What does the starting design look like, and how does it sit on its target? The target is the anti-sigma F factor antagonist, a bacterial protein that helps control a sporulation sigma factor. The binder is a nanobody of 113 residues, numbered here straight along the chain.

Target sequence: MVNYSLEHKNLYIEFMCSELDHHVANEIREEIDNLLSVNQVKNVVFNFENINFMDSSGIGVIIGRYKKISNEGGRVSVINISSRVKKIFDLSGLNKIIGIYDTYEEALSSL

Starting nanobody: EVQLVESGGGVVQPGGSLRLSCVASRIIFSLIPMAWYRQTPGNQRDWLATIGVDGKTNYADSVKGRFTVSRDNAKNTVYLQMNSLRPEDTALYYCRDKIYRYWGQGTLVTVSS

Structure prediction before any mutation:
Amino acid sequence: MVNYSLEHKNLYIEFMCSELDHHVANEIREEIDNLLSVNQVKNVVFNFENINFMDSSGIGVIIGRYKKISNEGGRVSVINISSRVKKIFDLSGLNKIIGIYDTYEEALSSL
Amino acid sequence: EVQLVESGGGVVQPGGSLRLSCVASRIIFSLIPMAWYRQTPGNQRDWLATIGVDGKTNYADSVKGRFTVSRDNAKNTVYLQMNSLRPEDTALYYCRDKIYRYWGQGTLVTVSS
Repeated sequence: MVNYSLEHKNLYIEFMCSELDHHVANEIREEIDNLLSVNQVKNVVFNFENINFMDSSGIGVIIGRYKKISNEGGRVSVINISSRVKKIFDLSGLNKIIGIYDTYEEALSSL
Repeated sequence: EVQLVESGGGVVQPGGSLRLSCVASRIIFSLIPMAWYRQTPGNQRDWLATIGVDGKTNYADSVKGRFTVSRDNAKNTVYLQMNSLRPEDTALYYCRDKIYRYWGQGTLVTVSS
């Protein structure tokens, strides 16, 4: 459900689904948590390029990973978010705790 | 600046096979997920396949079972093996790095009888 890369404790995650919702949330949560448990990760960058929709379960996946990373002094960022999904993101308040950028380089530069 | 150079395109008959290559430079290739796309005139680039750093692959439904993506990290190269080609597979084929999102210039595949 996710594709990933890890370099210098920065974990890149690409969602391989079109909707981040209750159908996939548990599987995606488990995949990301496994990556976090077996690697040293300080920062996470989520690539939303494939995501066209997100429900409360999807928001929960993002918030839960934000809390895990923030507790260890790290940061969570999002790139490639569509205008539709950004509205959902903003209405849920995620934009107040997670930076949104156009590129991976911009997300890393903000760290 | 990532540089991606596709090759291996050409003219092939329906039912035939073709292997595309994409050589990447100026990146740590082993740390980069790679993808293949294709484009016909007047249309958006369509995603075909992604290969992760761990070798896991994902495919668009339109090419599952016919196309295979692979990588050779020693050669900084990603491949697309295309089998059972159809006229509708005629397109300009691009590789892409999924992190920095650079495109190659593409390689043309023409499937015609």

In the modelled complex, all three binding loops of the nanobody reach the target. In the first, L31 makes a backbone hydrogen bond to target S5 and packs against target E7. In the second, T50 and N58 rest on target M16, while V53 and D54 lie against target Y4. In the third, K98 makes a backbone hydrogen bond to target Y12, and its side chain forms salt bridges with target E14 and E49. Next to it, I99 packs on target Y12 and Y104, Y100 on target Y104 and E105, and R101 pairs with target E49 while leaning on target N80.

How far can the answers below be trusted? Structures and binding outcomes alike are computed by a prediction model, so they are plausible guesses, not measurements.

How does the N58D candidate stack up against the best design so far on binding?
Prediction: Behind it. N58, in the second loop, packs on target M16, and the model finds no dependable placement for D58. A likely reason is that a negative charge suits the nonpolar methionine less well than a neutral amide. N58 stays.

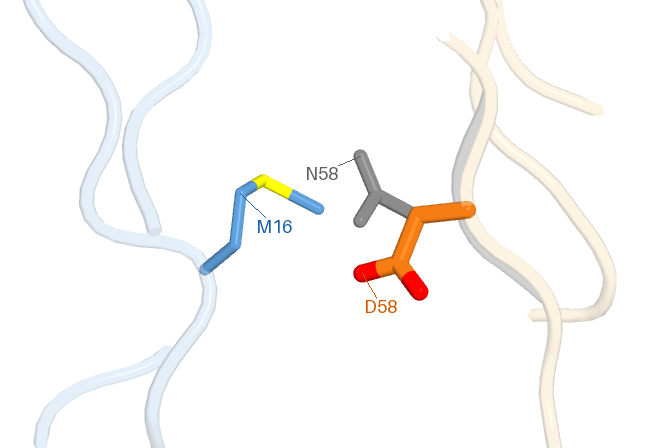
Close-up of N58D beside target M16, with the old side chain gray, the new one orange and the target blue. Here and below, any dashes link polar atoms that lie close in one sampled model; the description keeps to bonds found in a majority of the models.

How does the K98W swap change affinity for the target?
Prediction: Probably lowers it. K98, in the third loop, pairs with target E14 and E49 and holds a backbone hydrogen bond to target Y12. W98 has no reliable pose. Tryptophan is bulky and uncharged, so it presumably cannot replace the lysine's attraction to two acids. K98 is kept.

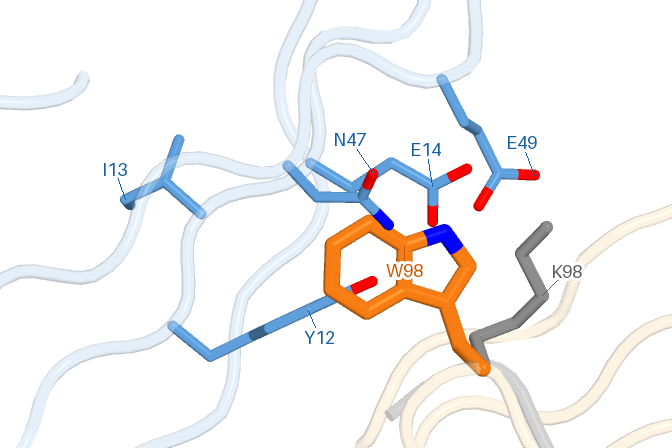
Close-up of K98W with target Y12, I13, E14, N47 and E49.

Can V53I be regarded as beneficial for engagement of the target?
Prediction: Yes, it is beneficial. The second-loop residue packs on target Y4 before and after, so the list of contacts hardly explains the gain. Isoleucine is slightly larger and just as greasy, which may let it cover the tyrosine better. I53 is carried forward.

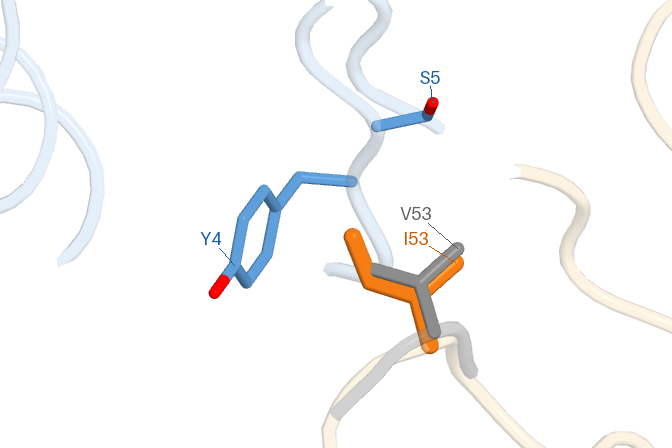
Close-up of V53I with target Y4 and S5.

What consequence does K98Y have for the binding of the nanobody to the target?
Prediction: Binding becomes much weaker. As with tryptophan at this position, the new side chain has no trustworthy placement. Tyrosine can form hydrogen bonds but carries no positive charge to answer target E14 and E49, which probably accounts for much of the loss. K98 remains.

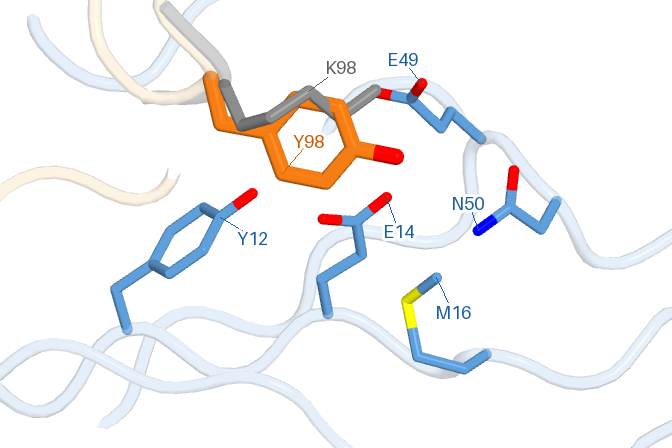
Close-up of K98Y with target Y12, E14, M16, E49 and N50.

Does I99F cost us anything in binding to the target?
Prediction: Yes, a great deal of binding is lost. I99 sits in the third loop against target Y12 and Y104, and the model cannot place F99 with confidence. Phenylalanine is also nonpolar, so greasiness alone is not enough; its larger ring may simply not fit. I99 stays.

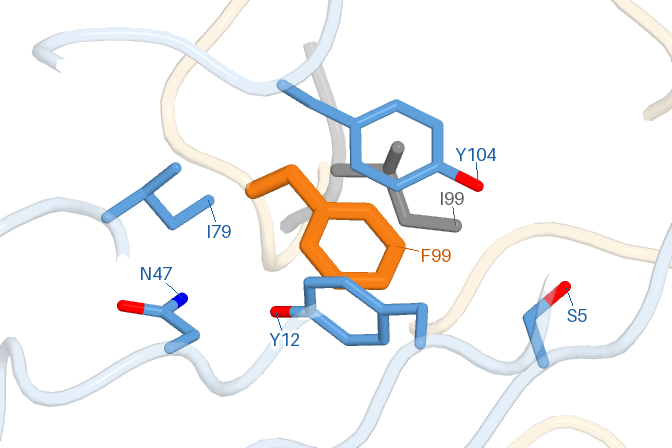
Close-up of I99F with target S5, Y12, N47, I79 and Y104.

How does the Y100G candidate stack up against the best design so far on binding?
Prediction: Far behind it. Y100, in the third loop, packs on target Y104 and E105. Glycine has no side chain to cover either residue, and its pose is uncertain as well. The missing aromatic surface is the likeliest cause. Y100 is retained.

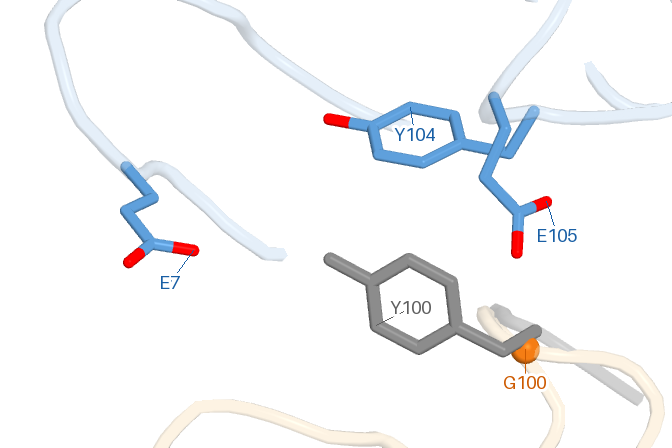
Close-up of Y100G with target E7, Y104 and E105.

How does the Y102M swap change affinity for the target?
Prediction: Probably lowers it. Y102, near the end of the third loop, only grazes target E105, and M102 has no firm placement. So slight a contact explains little of the loss. Perhaps the aromatic ring helps support the loop, but the contacts cannot show that. Y102 is kept.

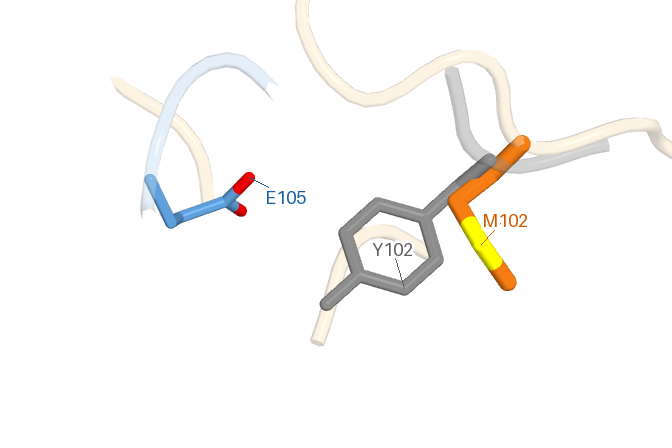
Close-up of Y102M with target E105.

Can I28K be regarded as beneficial for engagement of the target?
Prediction: Yes, it is highly beneficial. I28, in the first loop, makes only a glancing contact with target E7, whereas K28 forms a salt bridge with it. Swapping a greasy side chain for a positive one beside an acid is a sensible explanation for the large gain. K28 joins I53 in the best design so far.

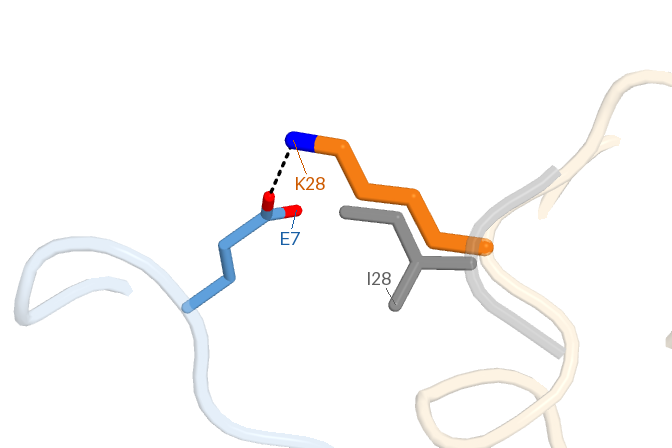
Close-up of I28K with target E7.

What consequence does G52A have for the binding of the nanobody to the target?
Prediction: Binding becomes much weaker. G52, in the second loop, lightly touches target N3, and A52 has no credible pose. The swap adds only a methyl group, so this spot may have little room, or the loop may need glycine's flexibility. G52 stays.

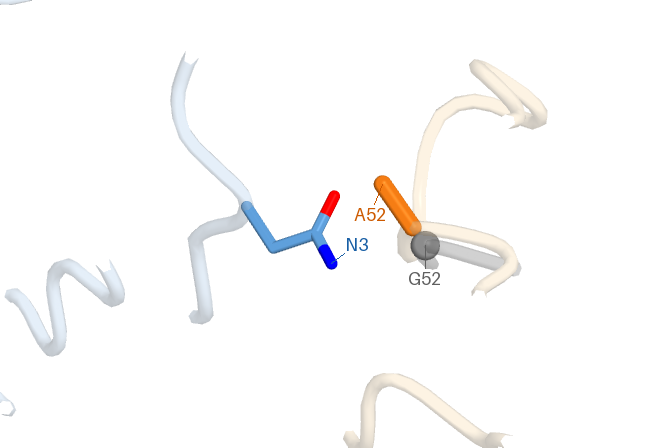
Close-up of G52A with target N3.

Does L31P cost us anything in binding to the target?
Prediction: Yes, a large share of binding is lost. L31, in the first loop, makes a backbone hydrogen bond to target S5 and packs on target E7; P31 cannot be placed reliably. Proline's rigid ring probably disturbs the backbone that the leucine's contact depends on. L31 is retained.

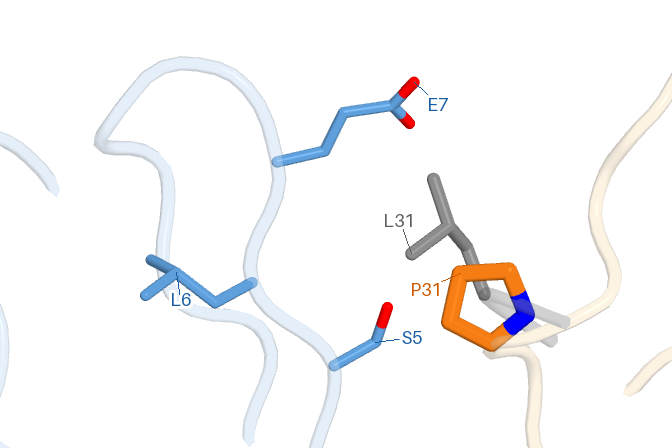
Close-up of L31P with target S5, L6 and E7.

How does the T50S candidate stack up against the best design so far on binding?
Prediction: Ahead of it. Yet in this second-loop position, T50 packs on target M16, while S50 only brushes target N3 and M16. The contacts therefore do not explain the gain. Serine is smaller and still polar, so relief of crowding is one possibility. S50 is carried forward with I53 and K28.

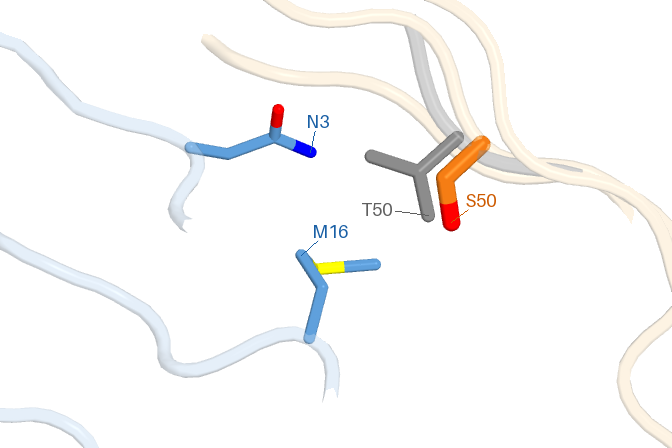
Close-up of T50S with target N3 and M16.

How does the Y100V swap change affinity for the target?
Prediction: Probably lowers it by a wide margin. V100 loses the packing on target Y104 and keeps only a faint touch on target E105. Nearby, the nanobody's R101 gains a hydrogen bond to target N80, but that does not make up for it. Valine is nonpolar but small and lacks a ring, which fits the poor result with glycine here. Y100 remains.

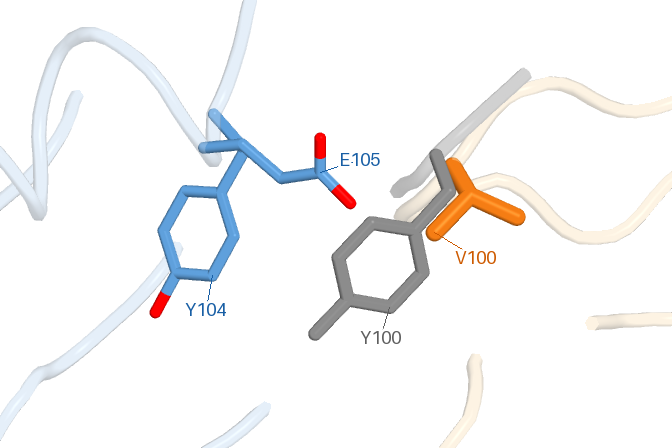
Close-up of Y100V with target Y104 and E105.

Can I53R be regarded as beneficial for engagement of the target?
Prediction: No, it is strongly detrimental. Both I53 and R53 pack on target Y4 and S5, so the contact list cannot account for the drop. Arginine brings a charge with no acidic partner listed here, and this spot may favor a purely nonpolar side chain. I53 is kept.

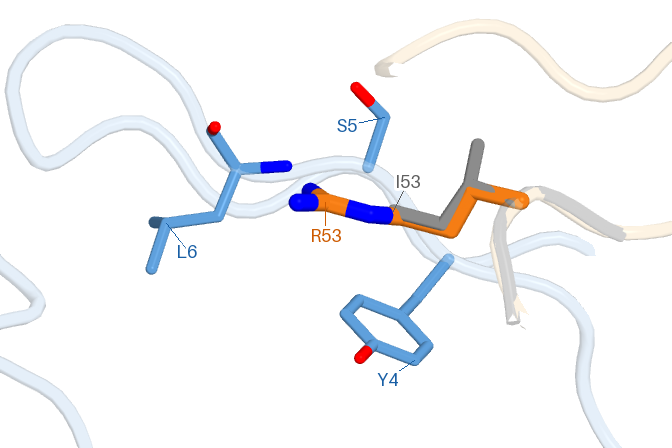
Close-up of I53R with target Y4, S5 and L6.

What consequence does S50N have for the binding of the nanobody to the target?
Prediction: Binding becomes much weaker. N50 does pack on target M16, where S50 only brushed it, but the nanobody's N58 loses its own packing on that methionine. The larger side chain seems to take a neighbor's place rather than add to the interface. S50 stays.

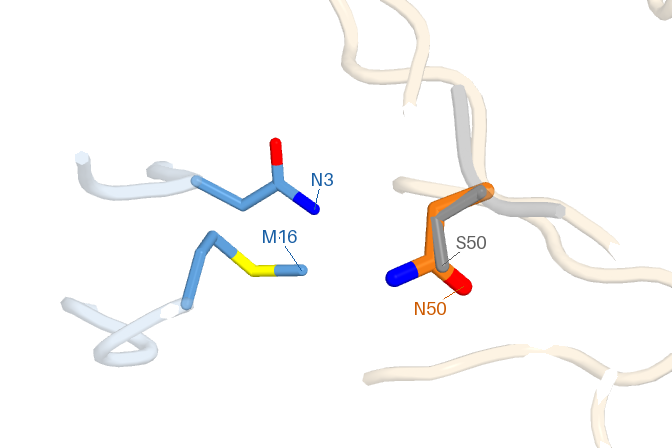
Close-up of S50N with target N3 and M16.

Does R101L cost us anything in binding to the target?
Prediction: Yes, binding is lost. R101, in the third loop, pairs with target E49 and packs on target N80, whereas L101 merely skims both. The nanobody's R96 picks up a salt bridge with target E49, evidently without full compensation. Losing the positive charge at 101 is the likely cause. R101 is retained.

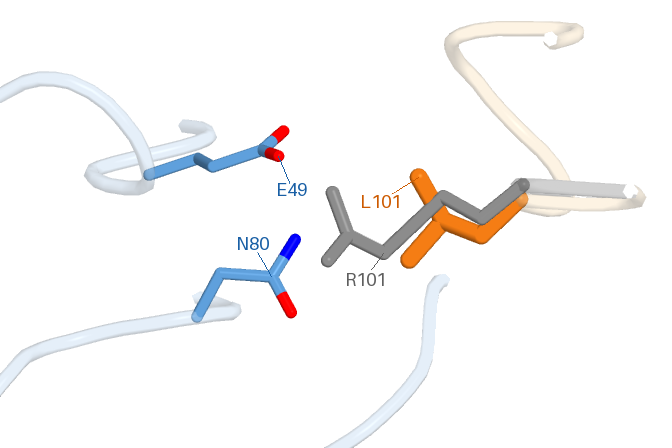
Close-up of R101L with target E49 and N80.

How does the I99E candidate stack up against the best design so far on binding?
Prediction: Far behind it. I99 packs between target Y12 and Y104, and E99 has no dependable pose. A charged side chain is probably a poor match for that aromatic setting. Together with the phenylalanine result, this suggests that both polarity and size matter here. I99 stays.

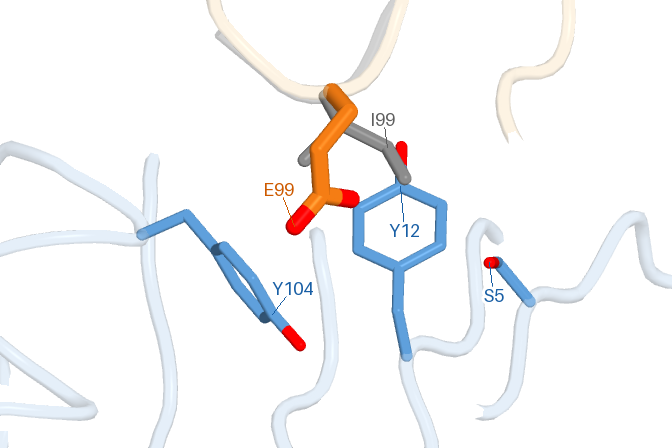
Close-up of I99E with target S5, Y12 and Y104.

How does the G52R swap change affinity for the target?
Prediction: Probably lowers it sharply. G52 has only a light contact with target N3, and the model gives R52 no clear position. Arginine is far larger than alanine, which also fared badly here, so limited space remains the simplest guess. G52 is kept.

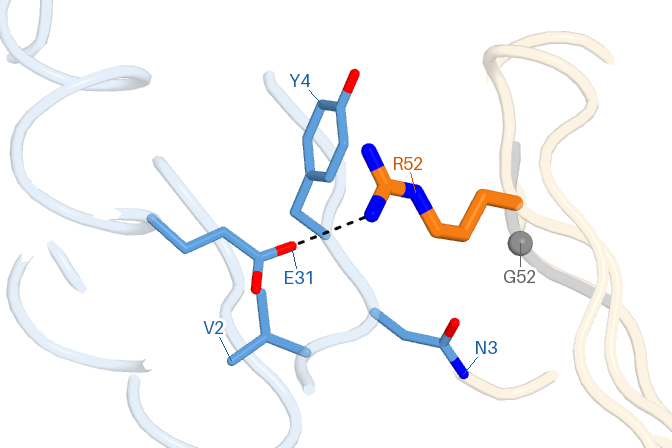
Close-up of G52R with target V2, N3, Y4 and E31.

Can N58D, now tried alongside K28, S50 and I53, be regarded as beneficial for engagement of the target?
Prediction: No, it is detrimental. This time D58 can be placed, but it only brushes target M16, where N58 packs on it. The new surroundings do not rescue the swap, and the mismatch between a negative charge and methionine still fits. N58 remains.

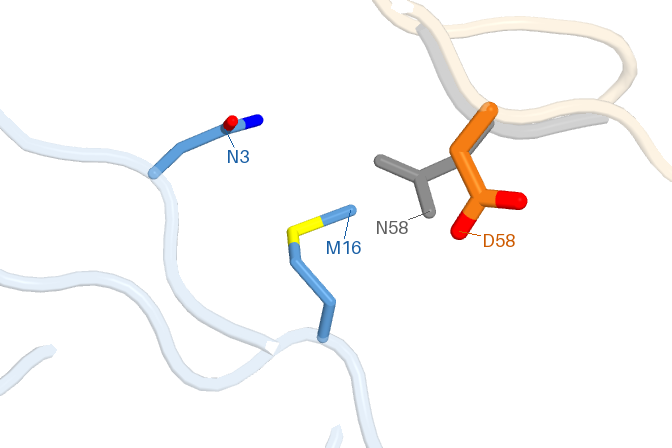
Close-up of N58D with target N3 and M16.

What consequence does L31E have for the binding of the nanobody to the target?
Prediction: Binding becomes much weaker. E31 keeps the backbone hydrogen bond to target S5 but loses the packing on target E7. Two negative side chains near each other probably repel. The backbone bond alone is evidently not enough, and L31 stays.

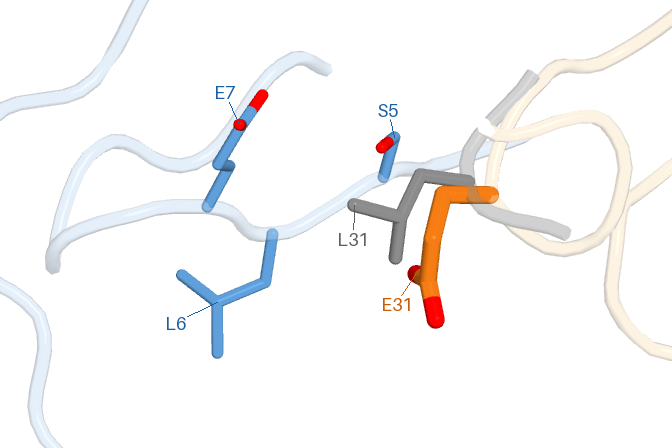
Close-up of L31E with target S5, L6 and E7.

Which design finishes best?
Prediction: The one carrying I28K+T50S+V53I, which is expected to bind far better than the starting design. Its modelled interface is confident, with K28 paired to target E7 and I53 packed on target Y4 and S5, alongside the original third-loop contacts.

Final nanobody: EVQLVESGGGVVQPGGSLRLSCVASRIKFSLIPMAWYRQTPGNQRDWLASIGIDGKTNYADSVKGRFTVSRDNAKNTVYLQMNSLRPEDTALYYCRDKIYRYWGQGTLVTVSS

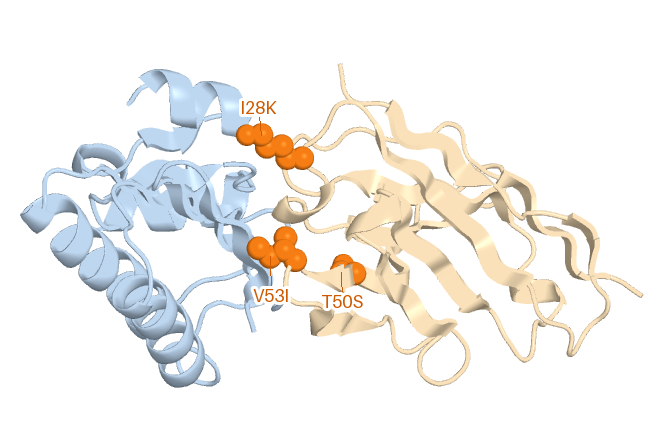
The whole final complex, target pale blue and nanobody pale orange, with the side chains that differ from the start as orange spheres.

What does this target want from a binder?
Prediction: Positive charge facing its acids, and well-fitted nonpolar or aromatic side chains against its tyrosines. The predictions favor lysine at 28 for target E7, lysine at 98 for target E14 and E49, and arginine at 101 for target E49. Uncharged replacements at 98 and 101 all lose ground.

Position 99 favors isoleucine, since both a larger ring and an acid do badly. Position 100 favors tyrosine over small side chains, and position 53 favors isoleucine over valine and, by far, over arginine. Leucine suits 31, where proline and glutamate both fail. Tyrosine is the better choice at 102, for reasons the contacts leave unclear.

Around target N3 and M16, restraint pays: keep glycine at 52, a small serine at 50 and a neutral asparagine at 58. The serine's advantage over threonine is predicted but unexplained. Above all, avoid placing acids near target E7 or M16, adding bulk at 50 or 52, or giving up the lysine at 98.